User: The target is the tryptophan synthase alpha chain from Lactobacillaceae: MTNFSAIFKHQTGVIPFIIAGDPDADTTVASVVAEAEAGAAIVELGVPFSDPVADGPVVKAGNQRAFAGGITVAKVFDIIARIRLQTQVPLVLVTYTNVPFVYGYAAFAKKAASFGVAGVVVPDLPHEEAADFRAALADEGIDLITIVGPADPERIKAVVAPATGFLTVFPAPPEPVLSQEIAAIRAASDLPIVVNAEVTQPQAVEAIAKVADGVQLNAAFVQLIADHADAKTVADYTKRLVSAVTTIK
The starting design is a 68-residue minibinder: MLDDYSEEELERLFKLYVRIFKRIDKRKGVKEFEKLFDKFKKYSKEGDLKGMEEILRGMFKLVLKYLY
Where does it sit?

Advisor: Its N-terminal loop lies by target F67 and V73. Helix 1 runs from target N98, F101 and V102 to P126 and E129, and helix 3 meets the target loops carrying D51 and D124. All structures and binding outcomes here are computed, and none is measured.

User: Binder M1 touches target F67, T72 and V73, while Y17 grazes target N98 and D124. Is M1F+Y17H deleterious to binding?

Advisor: No, it is predicted to be neutral, so the start remains the working design. F1 moves to target F49 and N98, its backbone hydrogen-bonding to S50, while binder L2 settles against target P48, F67 and I71. This trial alone cannot separate the two mutations.

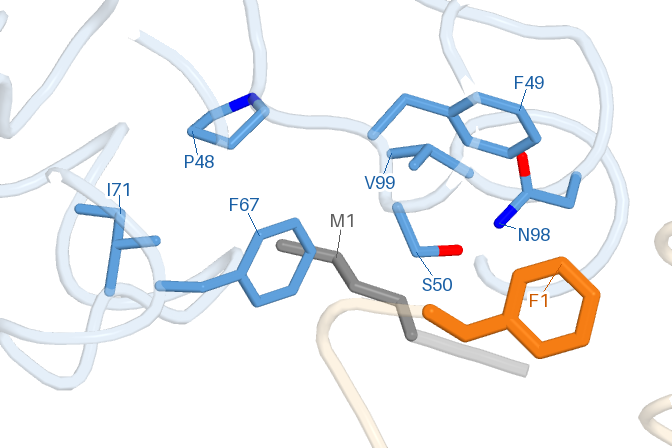
M1F is shown near target F49, S50 and N98, with the old side chain gray, the new one orange and target residues blue. Only one of the repeated predictions is pictured each time, with dashes for its possible hydrogen bonds; a bond that most other predictions lack is treated as absent in the text.

User: Binder E9 touches target V102, and L13 touches N98 and V102. Binder R57 bonds with target S50 and D51, and Y68 meets P123 and I147. Is E9R+L13F+R57K+Y68A predicted to bind more strongly?

Advisor: No, it is predicted to bind far more weakly and is dropped. No reliable pose emerges, so the cause is unclear, though losing the Y68 ring and its hydrogen bond may contribute.

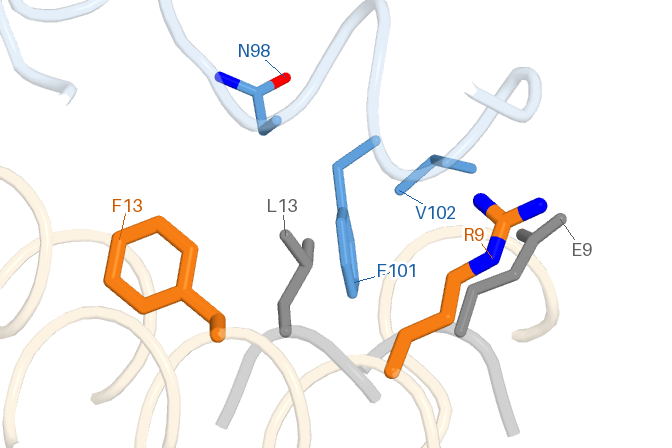
L13F and E9R are laid onto the earlier pose beside target N98, F101 and V102.

User: In helix 1, E9 touches target V102 and R19 forms a salt bridge with target E129. Does E9R+R19D make the binder stick better?

Advisor: No, predicted binding is far worse, and neither mutation is kept. The binder cannot be placed with confidence. D19 might repel target E129, but E9R could also be responsible.

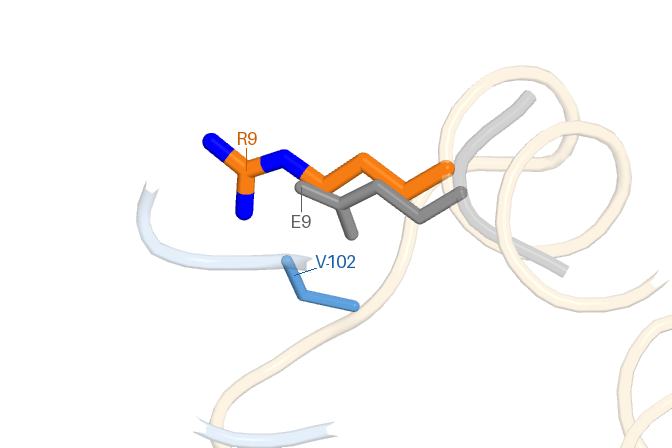
E9R is shown beside target V102.

User: Binder Y5 hydrogen-bonds to target N98, R12 and L16 rest on target F101, and Y68 hydrogen-bonds to the target's P123 backbone. Is Y5W+R12M+L16K+Y68W deleterious?

Advisor: Yes, severely so in the prediction, and it is discarded. K16 gains hydrogen bonds to target T97 and N98, but W5, M12 and W68 pack without their predecessors' hydrogen bonds. Binder R19, I20 and R23 also lose contacts, suggesting a poorer fit along helix 1.

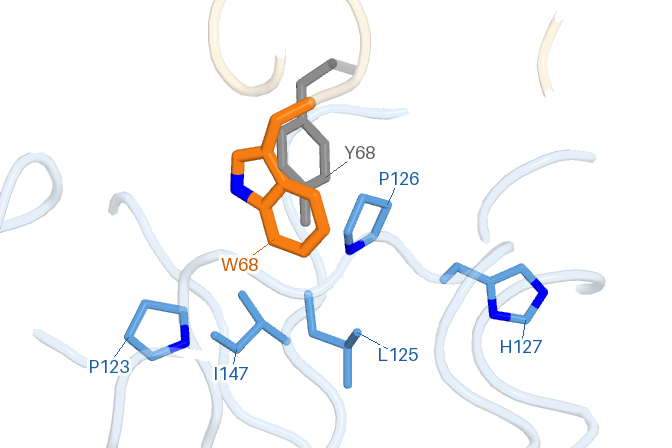
Y68W is shown near target L125, P126 and I147, with the old binder laid onto the new pose.

User: L67 in helix 3 lies against target D124 and P126. Is L67M predicted to bind more strongly?

Advisor: No, predicted binding is comparable, so L67 stays. M67 also reaches target L125, and binder I24 meets target P126, but one hydrophobic side chain seems about as suitable as the other.

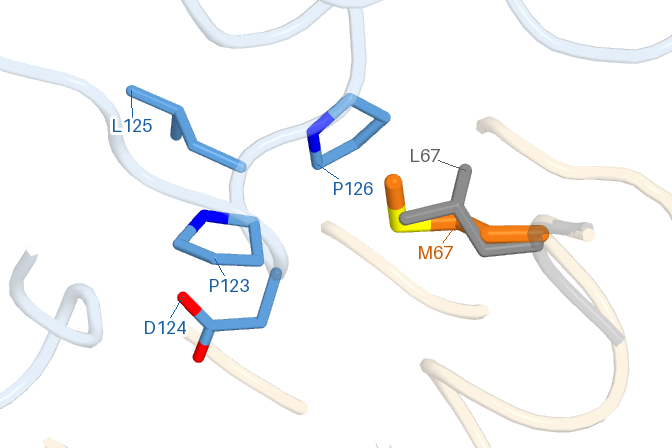
L67M is shown against target P123 through P126.

User: Binder L16 touches target F101, and I20 touches target P126 and E129. Does L16I+I20R improve binding?

Advisor: No, computed binding is much worse, with no dependable pose, and the pair is rejected. Arginine may fit poorly against the proline, or isoleucine's branching may disturb the F101 contact.

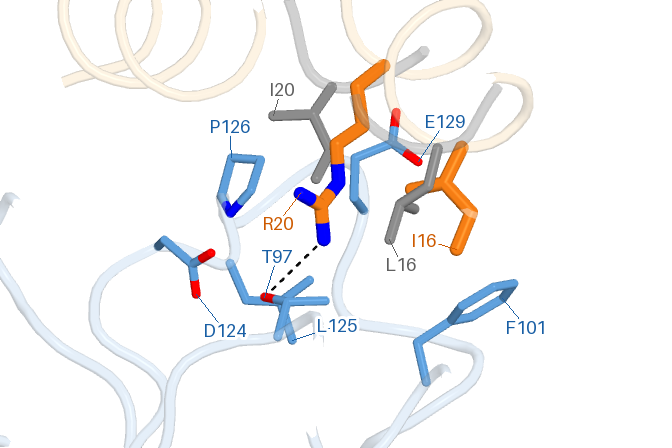
L16I and I20R are shown near target F101, P126 and E129.

User: Binder M1 still lies against target F67, T72 and V73. Is M1F alone deleterious?

Advisor: No, it is predicted to be advantageous and enters the working design. F1 again meets target F49 and N98 and makes a backbone hydrogen bond to S50, while binder L13 loses target V102. The ring probably suits this partly aromatic patch, and Y17H apparently cancels that benefit in the first trial.

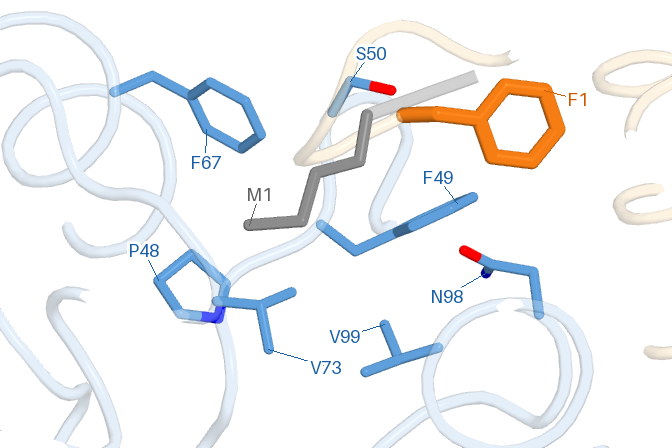
M1F is shown among target F49, S50, F67 and N98.

User: Binder E9 rests on target V102. Is E9I predicted to bind more strongly?

Advisor: No, modelled binding is far weaker, so E9 stays. I9 still touches V102, but binder F1 and Y5 lose target N98, including the Y5 hydrogen bond. A hydrophobic match for valine seems not to offset the disruption nearby.

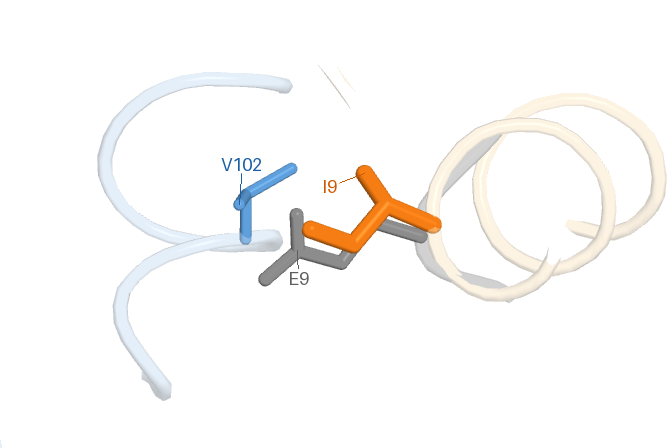
E9I is shown beside target V102.

User: Binder R23 touches target E128 and salt-bridges to E129, while binder D25, in a loop, has no steady partner. Does R23S+D25P make the binder stick better?

Advisor: No, predicted binding stays roughly where it is, as does the working design. S23 skims target P126, E128 and E129, and P25 skims E128 and R155. The R23 salt bridge looks dispensable.

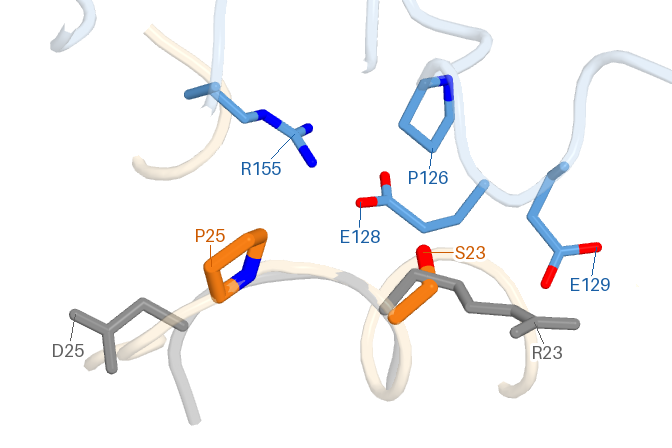
R23S and D25P are shown near target P126, E128, E129 and R155.

User: Binder L2 touches target F67 and I71 through V73, and D3 hydrogen-bonds to the V73 backbone. Binder E9 meets target V102, and R57 pairs with target D51. Is L2K+D3T+E9Q+R57E deleterious?

Advisor: Yes, it is predicted to be highly deleterious and is dropped. K2 and T3 leave the V73 patch, E57 puts a negative charge beside D51, and Q9 keeps V102. Binder F1 and Y5 also lose packing against target N98. Lost packing and charge repulsion could both contribute.

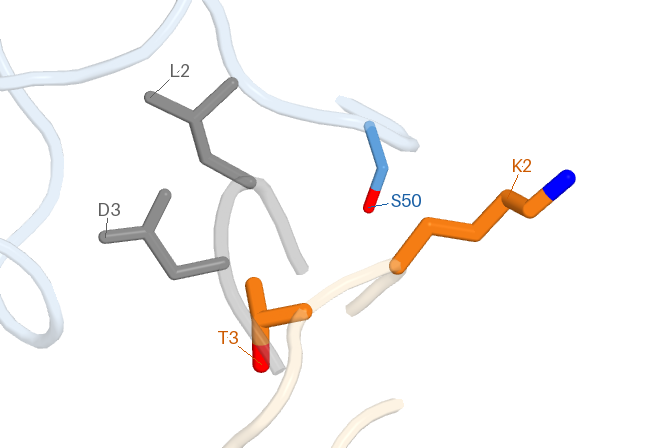
L2K and D3T are shown near target S50, with the old binder laid onto the new pose.

User: Returning to binder E9 against target V102, is E9N predicted to bind more strongly?

Advisor: No, it is expected to bind far more weakly and is not kept. N9 retains V102, yet binder F1 and Y5 again lose target N98. Polar and hydrophobic replacements fare alike, so glutamate may help position the N-terminal loop, though the contacts do not show how.

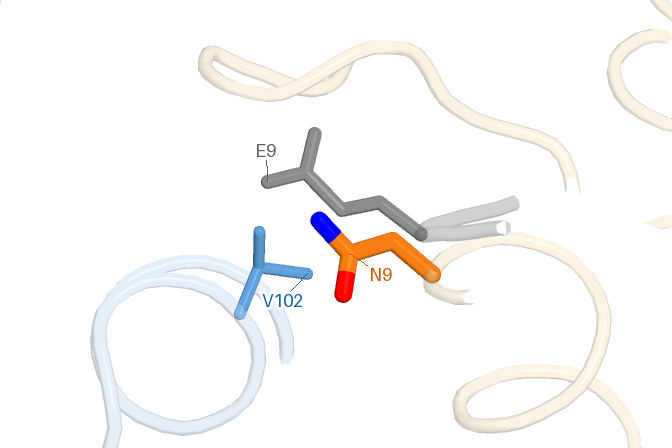
E9N is shown beside target V102.

User: In helix 3, F60 touches target F49, Y96 and D124, and L64 touches target A54, Y96 and D124. Does F60D+L64M make the binder stick better?

Advisor: Yes, predicted binding improves, and both mutations are carried forward. M64 lies against target V53, A54, P123 and D124, and binder L13 gains target F101 and V102. D60 sits near the like-charged target D124, so its contacts do not explain the gain. Flexible methionine may compensate, but neither mutation is tested alone.

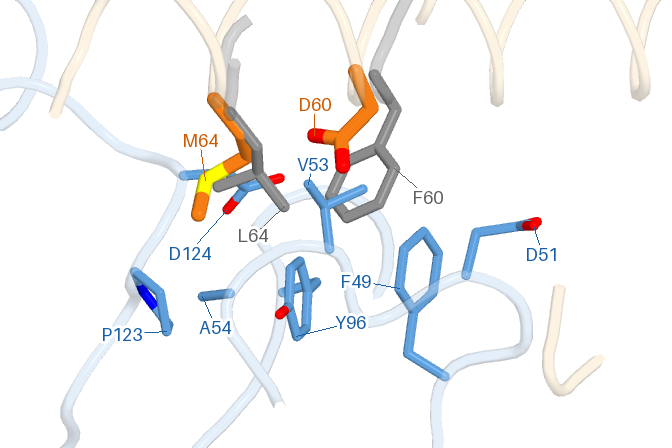
F60D and L64M are shown among target F49, V53, A54, Y96, P123 and D124.

User: Binder Y5 and R12 hydrogen-bond to target N98 and F101 respectively, E9 touches target V102, and I20 touches target P126 and E129. Is Y5H+E9Q+R12H+I20T deleterious?

Advisor: Yes, it is predicted to be deleterious and is set aside. H5 and Q9 touch V102, H12 only grazes F101, and T20 keeps just P126. Both hydrogen bonds disappear, and binder L13 loses F101, so a looser hold on this target helix is a plausible cause.

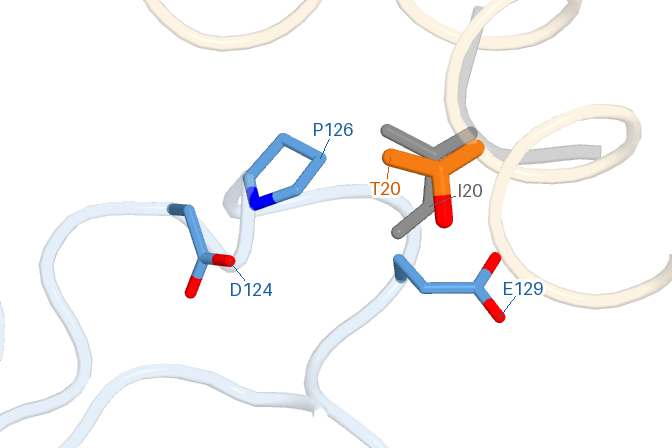
I20T is shown near target D124, P126 and E129.

User: Binder D4 has no steady contact. In helix 3, K61 touches target V53, V63 grazes target D124, and L67 meets D124 and P126. Is D4E+K61A+V63I+L67M predicted to bind more strongly?

Advisor: Yes, modelled binding is stronger, and this becomes the working design. E4 stays free, A61 brushes target D51, and I63 and M67 keep the same partners. Binder M64 gains target Y96, L2 trades target I71 for V47, and F1 loses its bond to target S50. Subtle repacking may be responsible, but no single mutation can be credited.

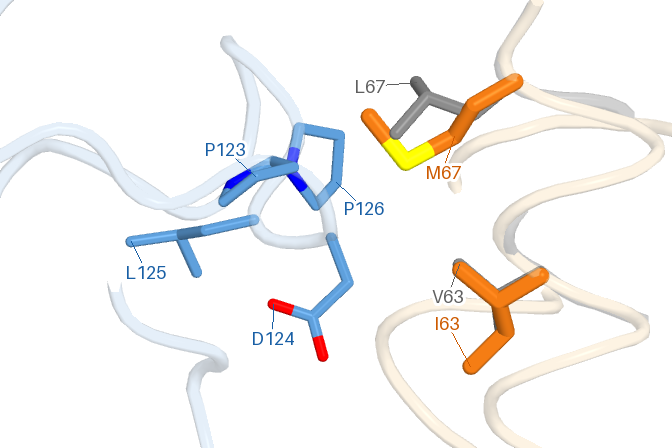
V63I and L67M are shown against target P123 through P126.

User: Binder L2 touches target V47, P48, F67, T72 and V73, and D3 bonds to the V73 backbone. Binder R19 and R23 both salt-bridge to target E129. Does L2Y+D3E+R19K+R23S improve binding?

Advisor: No, predicted binding is about the same, and the working design stands. Y2 takes over target F49 and N98, while F1 moves to target P48, F67 and I71, and E3 has no steady contact. K19 keeps its salt bridge, and S23 touches target E128 and E129 without one. The first two residues roughly exchange roles, which may preserve the fit.

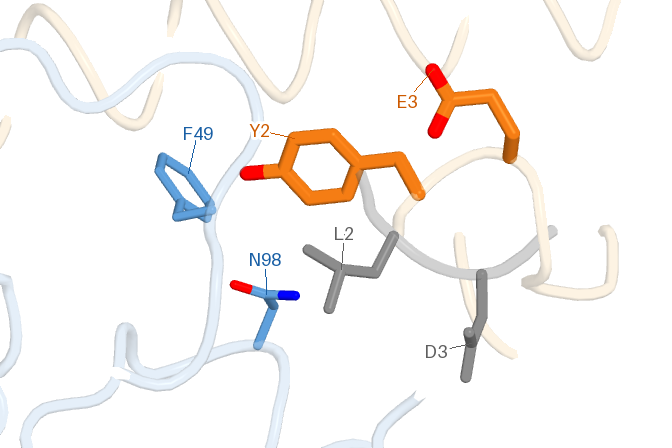
L2Y and D3E are shown near target F49 and N98, with the old binder laid onto the new pose.

User: Which design is best overall?

Advisor: M1F+D4E+F60D+K61A+V63I+L64M+L67M has a confidently modelled interface and is predicted to bind far better than the start. Its sequence is: FLDEYSEEELERLFKLYVRIFKRIDKRKGVKEFEKLFDKFKKYSKEGDLKGMEEILRGMDALIMKYMY

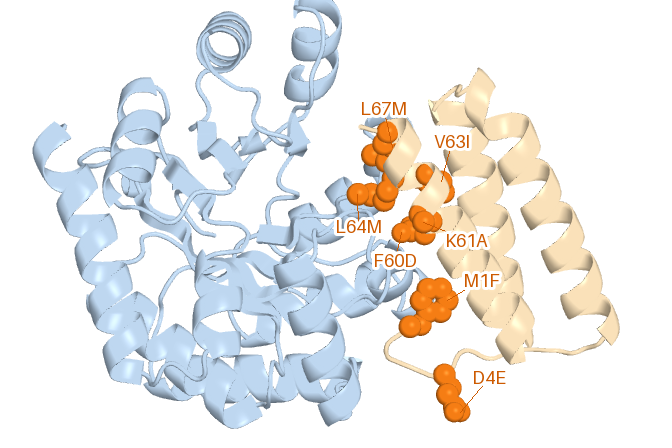
The final complex shows the target in pale blue and the binder in pale orange, with mutated side chains as orange spheres.

User: What does this target want from a binder?

Advisor: The predictions favor a hydrophobic N-terminus, with aromatic F1 on target F49 and N98 and L2 on target F67 and V73. They favor keeping Y5 hydrogen-bonded to target N98, and glutamate at binder position 9, since every variant replacing it fares worse.

Along helix 1, the favored design sets R12, L13 and L16 around target F101, I20 on target P126, and a positive residue at 19 beside target E129, while R23 appears replaceable. At the other end, M64 and leucine or methionine at 67 cover the target loop around D124, and Y68 bonds to the target's P123 backbone. Most of this rests on combined mutations.

The predictions argue against changes that loosen the hold on target N98 and, less directly, against charged residues at binder positions 2, 16 and 20. Acids at 19 and 57 also occur only in much poorer variants, although D60 shows that a nearby like charge can be tolerated.